# Mutations in a minibinder against a Planctomycetaceae lytic transglycosylase

The surface covered by the binder is a stretch of β-strands and adjoining loops on a lytic transglycosylase from Planctomycetaceae, with aromatic, polar and charged side chains side by side. All structures and effects on binding described here are computed rather than measured.

Target sequence: MKLIYGSRWFRAKHRMTEVWDEEHAMRAHLEKRPYAVLIEDGYVLRCFLEIDRDYVGVGFLDEHKREFLSYQFQEVEAGRLFLTMANYRKFEGEGDHTIEGTTYYFRMDGGLTIETEDFSTAVVSTKKTQVNVDGNWEGYPEFGNYNSITRVNR

Starting binder, 91 residues: MSEDDEDELSEPARKLARKFVEELDKNGVRLLEGNPEKAKKLFKKVKDEFVKKNKVSPEEMKAALPGILRYMDLYEFDFRTFYKMAIEIIQ

The two are predicted to dock like this:
Amino acid sequence: MKLIYGSRWFRAKHRMTEVWDEEHAMRAHLEKRPYAVLIEDGYVLRCFLEIDRDYVGVGFLDEHKREFLSYQFQEVEAGRLFLTMANYRKFEGEGDHTIEGTTYYFRMDGGLTIETEDFSTAVVSTKKTQVNVDGNWEGYPEFGNYNSITRVNR
Amino acid sequence: MSEDDEDELSEPARKLARKFVEELDKNGVRLLEGNPEKAKKLFKKVKDEFVKKNKVSPEEMKAALPGILRYMDLYEFDFRTFYKMAIEIIQ
């Protein structure tokens, strides 16, 4: 897999705002300055990360560069991230308009709220439950090593 | 999204939240991610026009805020740019 670093992933235009070499990105990482990572698998975009101190966001891209899945991680203890939100989106055709969205909101105590919306009907369903959240914890990534936090299947 | 106890927005507040976020997106606010000064200016303008047109009280907008944050997430508004902005402007 190829890593491309930069200042910010411009989500609406599907491009890196400013591309940095590895040394520049490493300094930003070590100094806790914001940066972004684009991960390619062959010639296909896989995902992007936005890393901003205690926040790590991951956006997984389909073949049309649409975010079919996104994660929000929060650093709740030094060096430890917790996955607080996962958002799944379904699209129709090749357009970038969502037709269904499902949001998972995780609490560290195991509380889970699931909200699904059908965008064509505006029908919303909400479910609250309890789950094992051991798999929501991640180590804060070392520079250049993002494999664990970019897993689609969790 | 809000804590579990706050997930039970009233149906009017939820509908208001969705309508407002759709108005933000229609006006191109989402596309100003990474430009917080322009985004904030346009966000405020859309909010002021929305509340005037739909005769929405400040209390109604505040009650809708949890839903506004949820719909902004679903519509792929950039969290880093817009989350605190929405709280500041609507609260």

All mutations are in the binder. Each variant is made from and compared with the parent, the best design up to that point.

## E33->G, R70->F, D78->N

E33 and D78 lie in loops and R70 in helix 4. Their contacts are unknown, because the starting binder cannot be placed reliably on the target. With these mutations installed, the binder is predicted to be inferior. Its placement also stays uncertain, so no contact explains the decline.

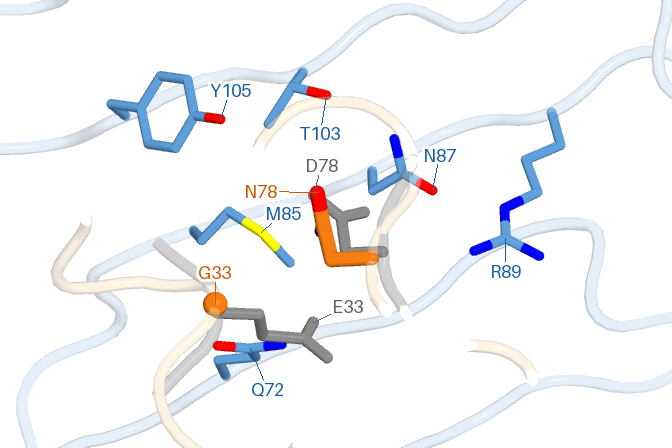
D78->N and E33->G, with the old binder superposed on the new pose, old side chains in gray, new ones in orange, and target Q72, N87, R89 and Y105 in blue. The close-ups each come from a single predicted structure, whose polar contacts are dashed; the text follows the consensus of the predictions, so the two can differ.

## Y71->E, D73->A, L74->M

These helix 4 positions have no assignable partners in the parent. Modelled binding drops, and no clear binding mode emerges. Losing the aromatic ring or moving the negative charge could be responsible.

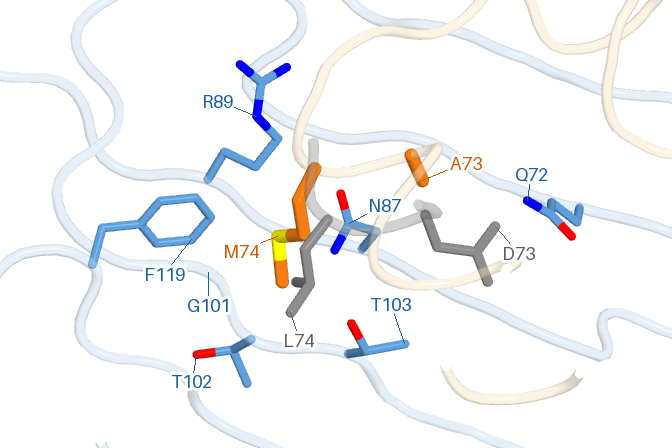
L74->M and D73->A, with target Q72, N87, R89 and F119.

## E3->D, L31->D, E76->V

This variant shortens an acid in helix 1 and alters two loop residues, all without defined contacts. Predicted affinity holds about level, and the docking remains unresolved. The starting design stays the parent.

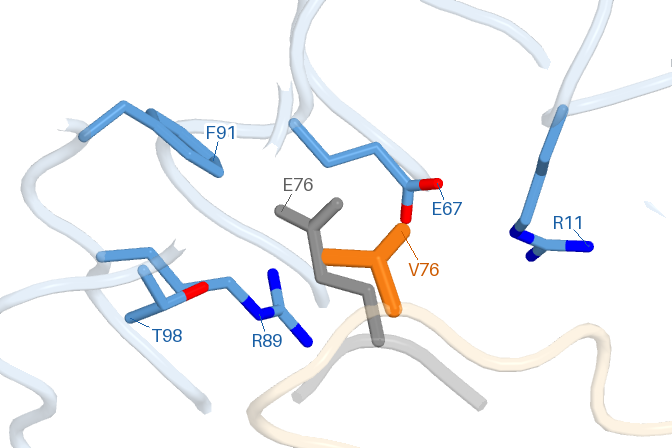
E76->V, with target R11, E67 and R89.

## E3->Y, D5->E, Y71->W

Two helix 1 acids change and the ring at position 71 grows, again with no known partners beforehand. The variant underperforms the parent in the prediction. Without a dependable complex, the cause is unclear.

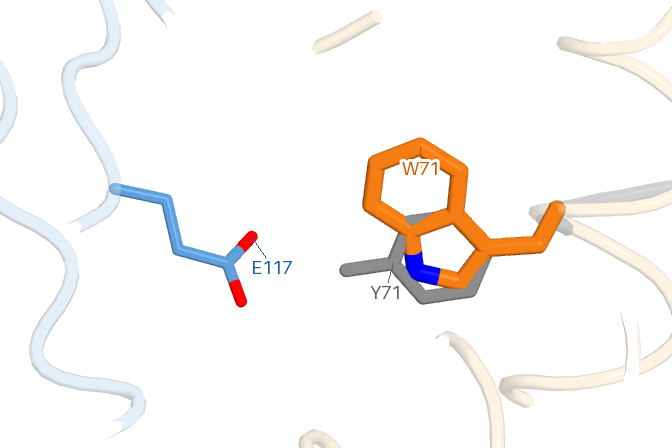
Y71->W and target E117, with the old binder superposed on the new pose.

## E76->K, D78->S, F79->L

Two loop acids and the neighboring phenylalanine in helix 5 are replaced, none having established contacts. The result is predicted to be a superior binder, and all three mutations are carried forward.

The complex is now well defined. K76 rests against target R11 and forms a salt bridge with target D96, while L79 lies against target Y55 and Q72. S78 makes no consistent contact. Charge pairing and a better-fitting hydrophobic group plausibly contribute, although this variant cannot separate them.

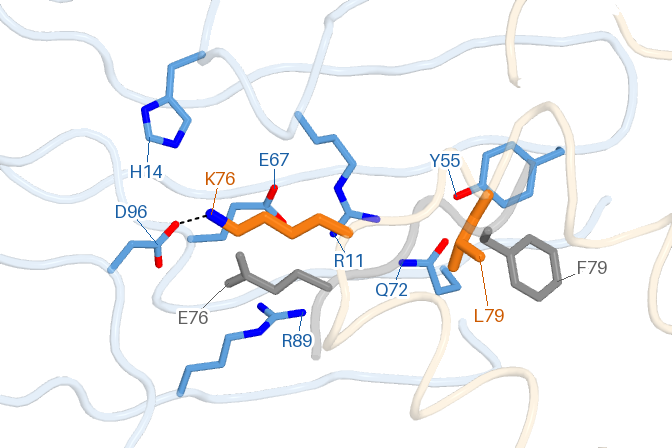
E76->K and F79->L, with target R11, Y55, Q72 and D96.

## L9->F, K76->N, Y83->F

Loop residue L9 grazes target Y105 and E115, K76 engages target R11 and D96, and Y83 in helix 5 meets target Y55 and Q74. Modelled binding drops sharply, and the defined placement is lost. Neutral asparagine cannot keep the salt bridge, which may account for part of the loss.

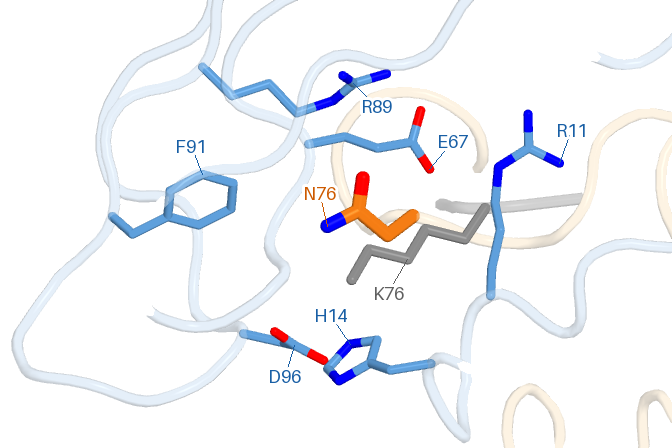
K76->N, with target R11, E67, R89 and D96.

## D7->N, E33->P, F77->E

D7 in helix 1 brushes target R107 and K128. E33 lies against target R8 and F10, pairing with the arginine's charge, and loop residue F77 has a backbone hydrogen bond to target R11. With these mutations, predicted affinity falls steeply and the docking becomes uncertain. Proline removes a salt bridge and constrains its loop, while glutamate at 77 might unsettle the backbone contact.

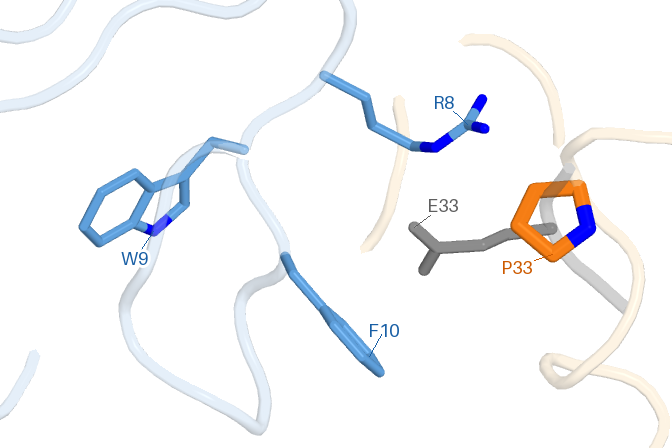
E33->P and target R8, W9 and F10, with the variant superposed on the parent's pose.

## D7->E, E8->K, L79->Q

D7 is peripheral, loop residue E8 leans on target K128, and L79 contacts target Y55 and Q72. The variant is predicted to underperform the parent by a wide margin, with no reliable placement. Repulsion between the new lysine and target K128, or a polar amide in leucine's packing site, could each be costly.

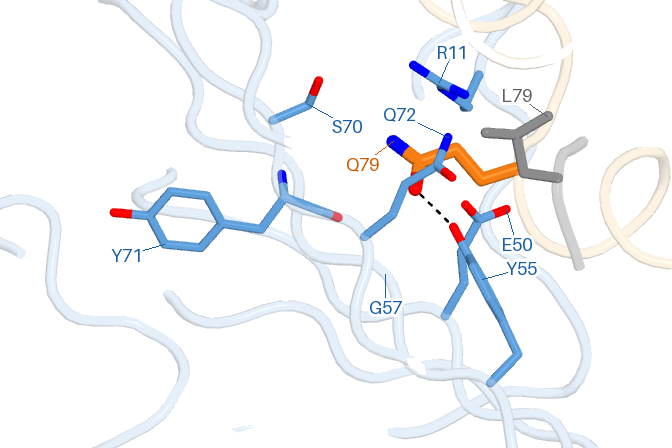
L79->Q, with target E50, Y55, S70 and Q72.

## E8->G, E11->S, L79->F

E8 touches target K128, E11 in helix 2 has no regular partner, and L79, beside target Y55 and Q72, reverts to phenylalanine. With these installed, the binder is expected to be far inferior, and its orientation is again unresolved. Both replacements of L79 fit a preference for a compact hydrophobic group, but both accompany a loss of E8, so neither position is isolated.

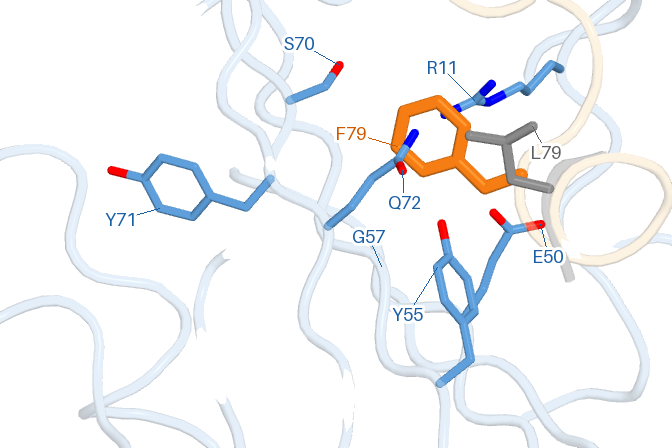
L79->F, with target E50, Y55, S70 and Q72.

## D7->Y, R70->Y, D73->A

Alongside peripheral D7, two well-connected helix 4 residues change. R70 hydrogen-bonds to target T103 and the G101 backbone, lies along target Y105, and pairs with target E117. D73 forms salt bridges with target R11 and R89 and hydrogen bonds with target S70, Q72 and N87.

Computed binding drops greatly, leaving no trustworthy complex. The likely reason is that tyrosine and alanine cannot reproduce these charged networks.

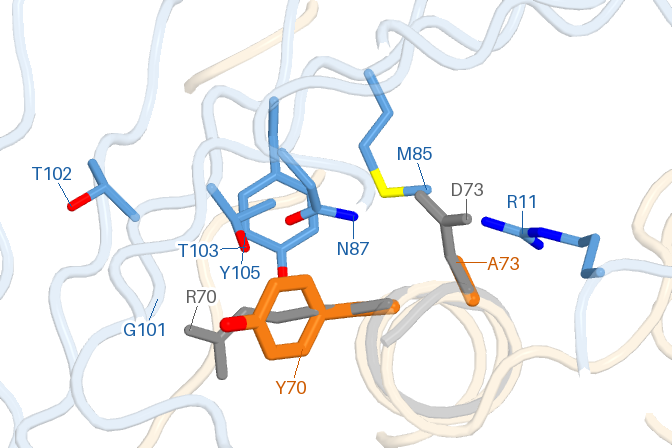
R70->Y and D73->A and target R11, N87, T103 and Y105, with the variant superposed on the parent's pose.

## E3->K, R14->N, D73->Q

E3 has no persistent contact, R14 in helix 2 rests on target V124, and D73 bridges target R11 and R89. When these mutations are introduced, predicted affinity falls sharply and the binding mode is lost. Glutamine can hydrogen-bond but is longer and uncharged. Every variant replacing D73 fares worse, suggesting that its carboxylate matters, although it never changes alone.

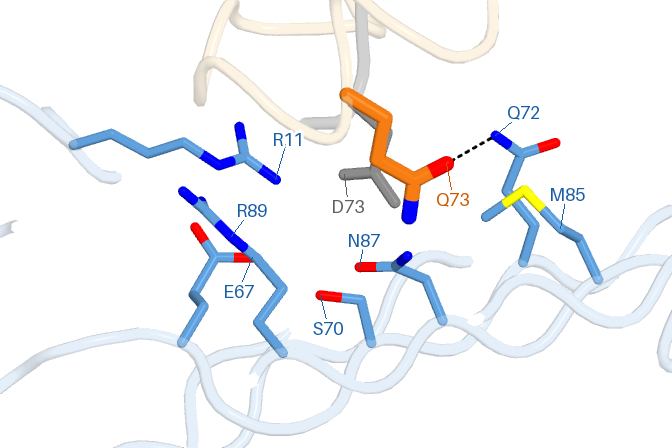
D73->Q, with target R11, S70, Q72, N87 and R89.

## D7->N, G34->D, R80->K

D7 is at the rim, and loop residue G34 skims target R8. R80 in helix 5 nestles among target R8, P34, D52 and Y55, forming a salt bridge with target E50 and a hydrogen bond to the target S7 backbone.

The variant falls far short of the parent in the prediction and cannot be placed reliably. Lysine keeps the charge but lacks arginine's flat, multiply donating head group, which this site may need. Aspartate could also strain the loop at position 34.

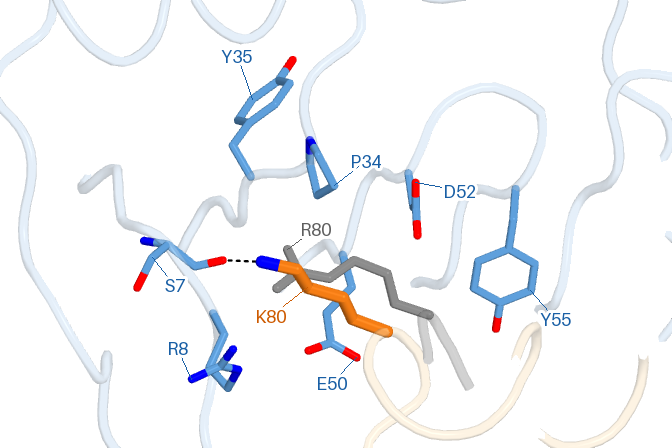
R80->K, with target S7, R8, P34, E50, D52 and Y55.

## P12->K, N35->D, L74->M

P12 in helix 2 and loop residue N35 have no lasting target contacts, whereas L74 sits against target N87 and R89. With these mutations installed, the binder is predicted to be far superior, and it becomes the parent.

M74 keeps the same partners, and K12 and D35 acquire none, so the contacts do not explain the gain. Flexible methionine may fit more comfortably, or removing proline may benefit helix 2. L74->M also appeared in the earlier, poorer variant with Y71->E and D73->A, so it does not guarantee improvement.

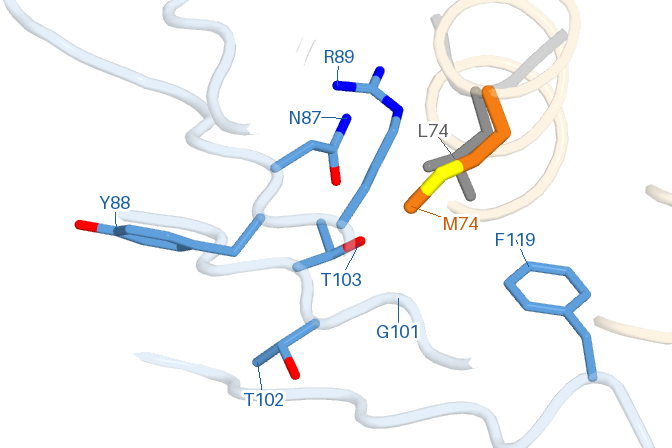
L74->M, with target N87, R89, G101 and F119.

## K47->Y, L69->Y, Y83->R

K47 in helix 3 has no stable partner, and L69 in helix 4 grazes target M85. Y83 now contacts target Y55, Q72 and Q74 and hydrogen-bonds to target T84. Modelled binding rises, and all three mutations are retained.

Y47 stays off the interface, Y69 lightly touches target Q72 and M85, and R83 preserves packing with target Y55 and Q74. Unchanged R70 gains contact with target M85 and a salt bridge to target E115, so the benefit may be partly indirect.

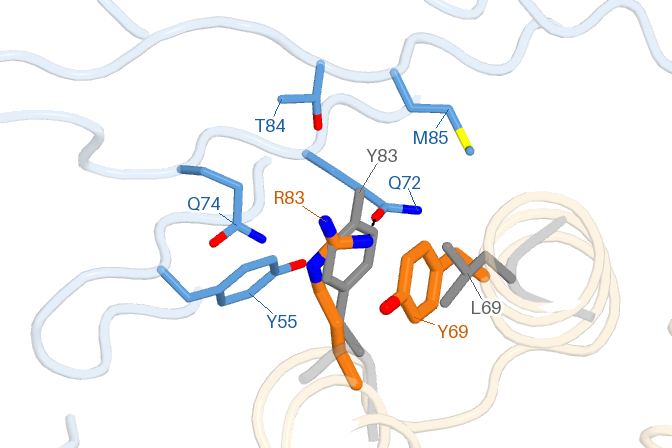
Y83->R and L69->Y, with target Y55, Q72, Q74, T84 and M85.

## L9->V, Y69->L, Y71->R

In this parent, L9 lies against target Y105 and T113, Y69 brushes target Q72 and M85, and Y71 hydrogen-bonds to target E117. With these mutations, predicted affinity falls, and the parent is kept.

R71 forms salt bridges with target E115 and E117, M74 reaches target F119, and L69 only skims target M85. However, V9 loses regular contact, and binder P66 leaves target Y105. The lost packing may outweigh the added charge pairs.

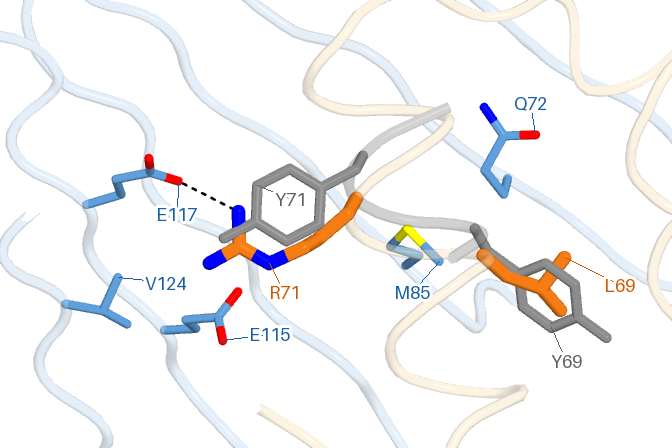
Y71->R and Y69->L, with target Q72, M85, E115 and E117.

## The resulting design and the target's preferences

The best design carries P12->K, N35->D, K47->Y, L69->Y, L74->M, E76->K, D78->S, F79->L and Y83->R. It is predicted to bind far better than the starting design, through a confidently modelled interface.

Final sequence: MSEDDEDELSEKARKLARKFVEELDKNGVRLLEGDPEKAKKLFKKVYDEFVKKNKVSPEEMKAALPGIYRYMDMYKFSLRTFRKMAIEIIQ

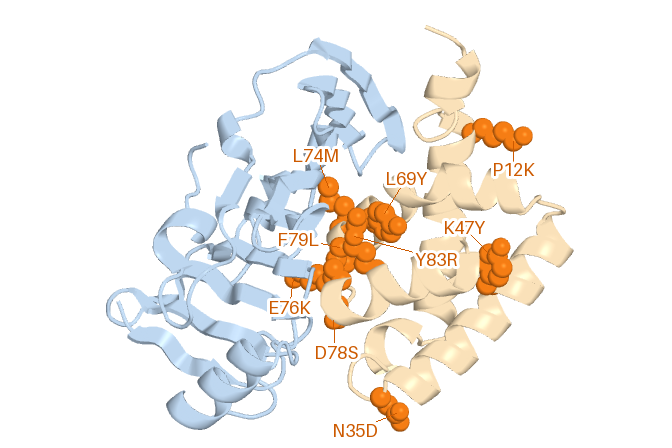
The whole final complex, with the target in pale blue, the binder in pale orange, and side chains that differ from the start as orange spheres.

The predictions favor an interface carried by helices 4 and 5 and their connecting loop, although grouped mutations leave each individual preference an inference. Its polar center has aspartate at 73 for target R11 and R89, arginine at 70 for target E115 and E117, lysine at 76 for target D96, and arginine at 80 for target E50 and the nearby backbone.

Around this center, the predictions favor methionine at 74 against target N87 and R89, and leucine at 79 and a long side chain such as arginine at 83 against target Y55. At the edges, they favor glutamate at 33 beside target R8, and leucine at 9 with proline at 66 against target Y105. They argue against neutralizing the paired charges, substituting lysine at 80, making 79 polar or aromatic, and trading edge packing for extra salt bridges.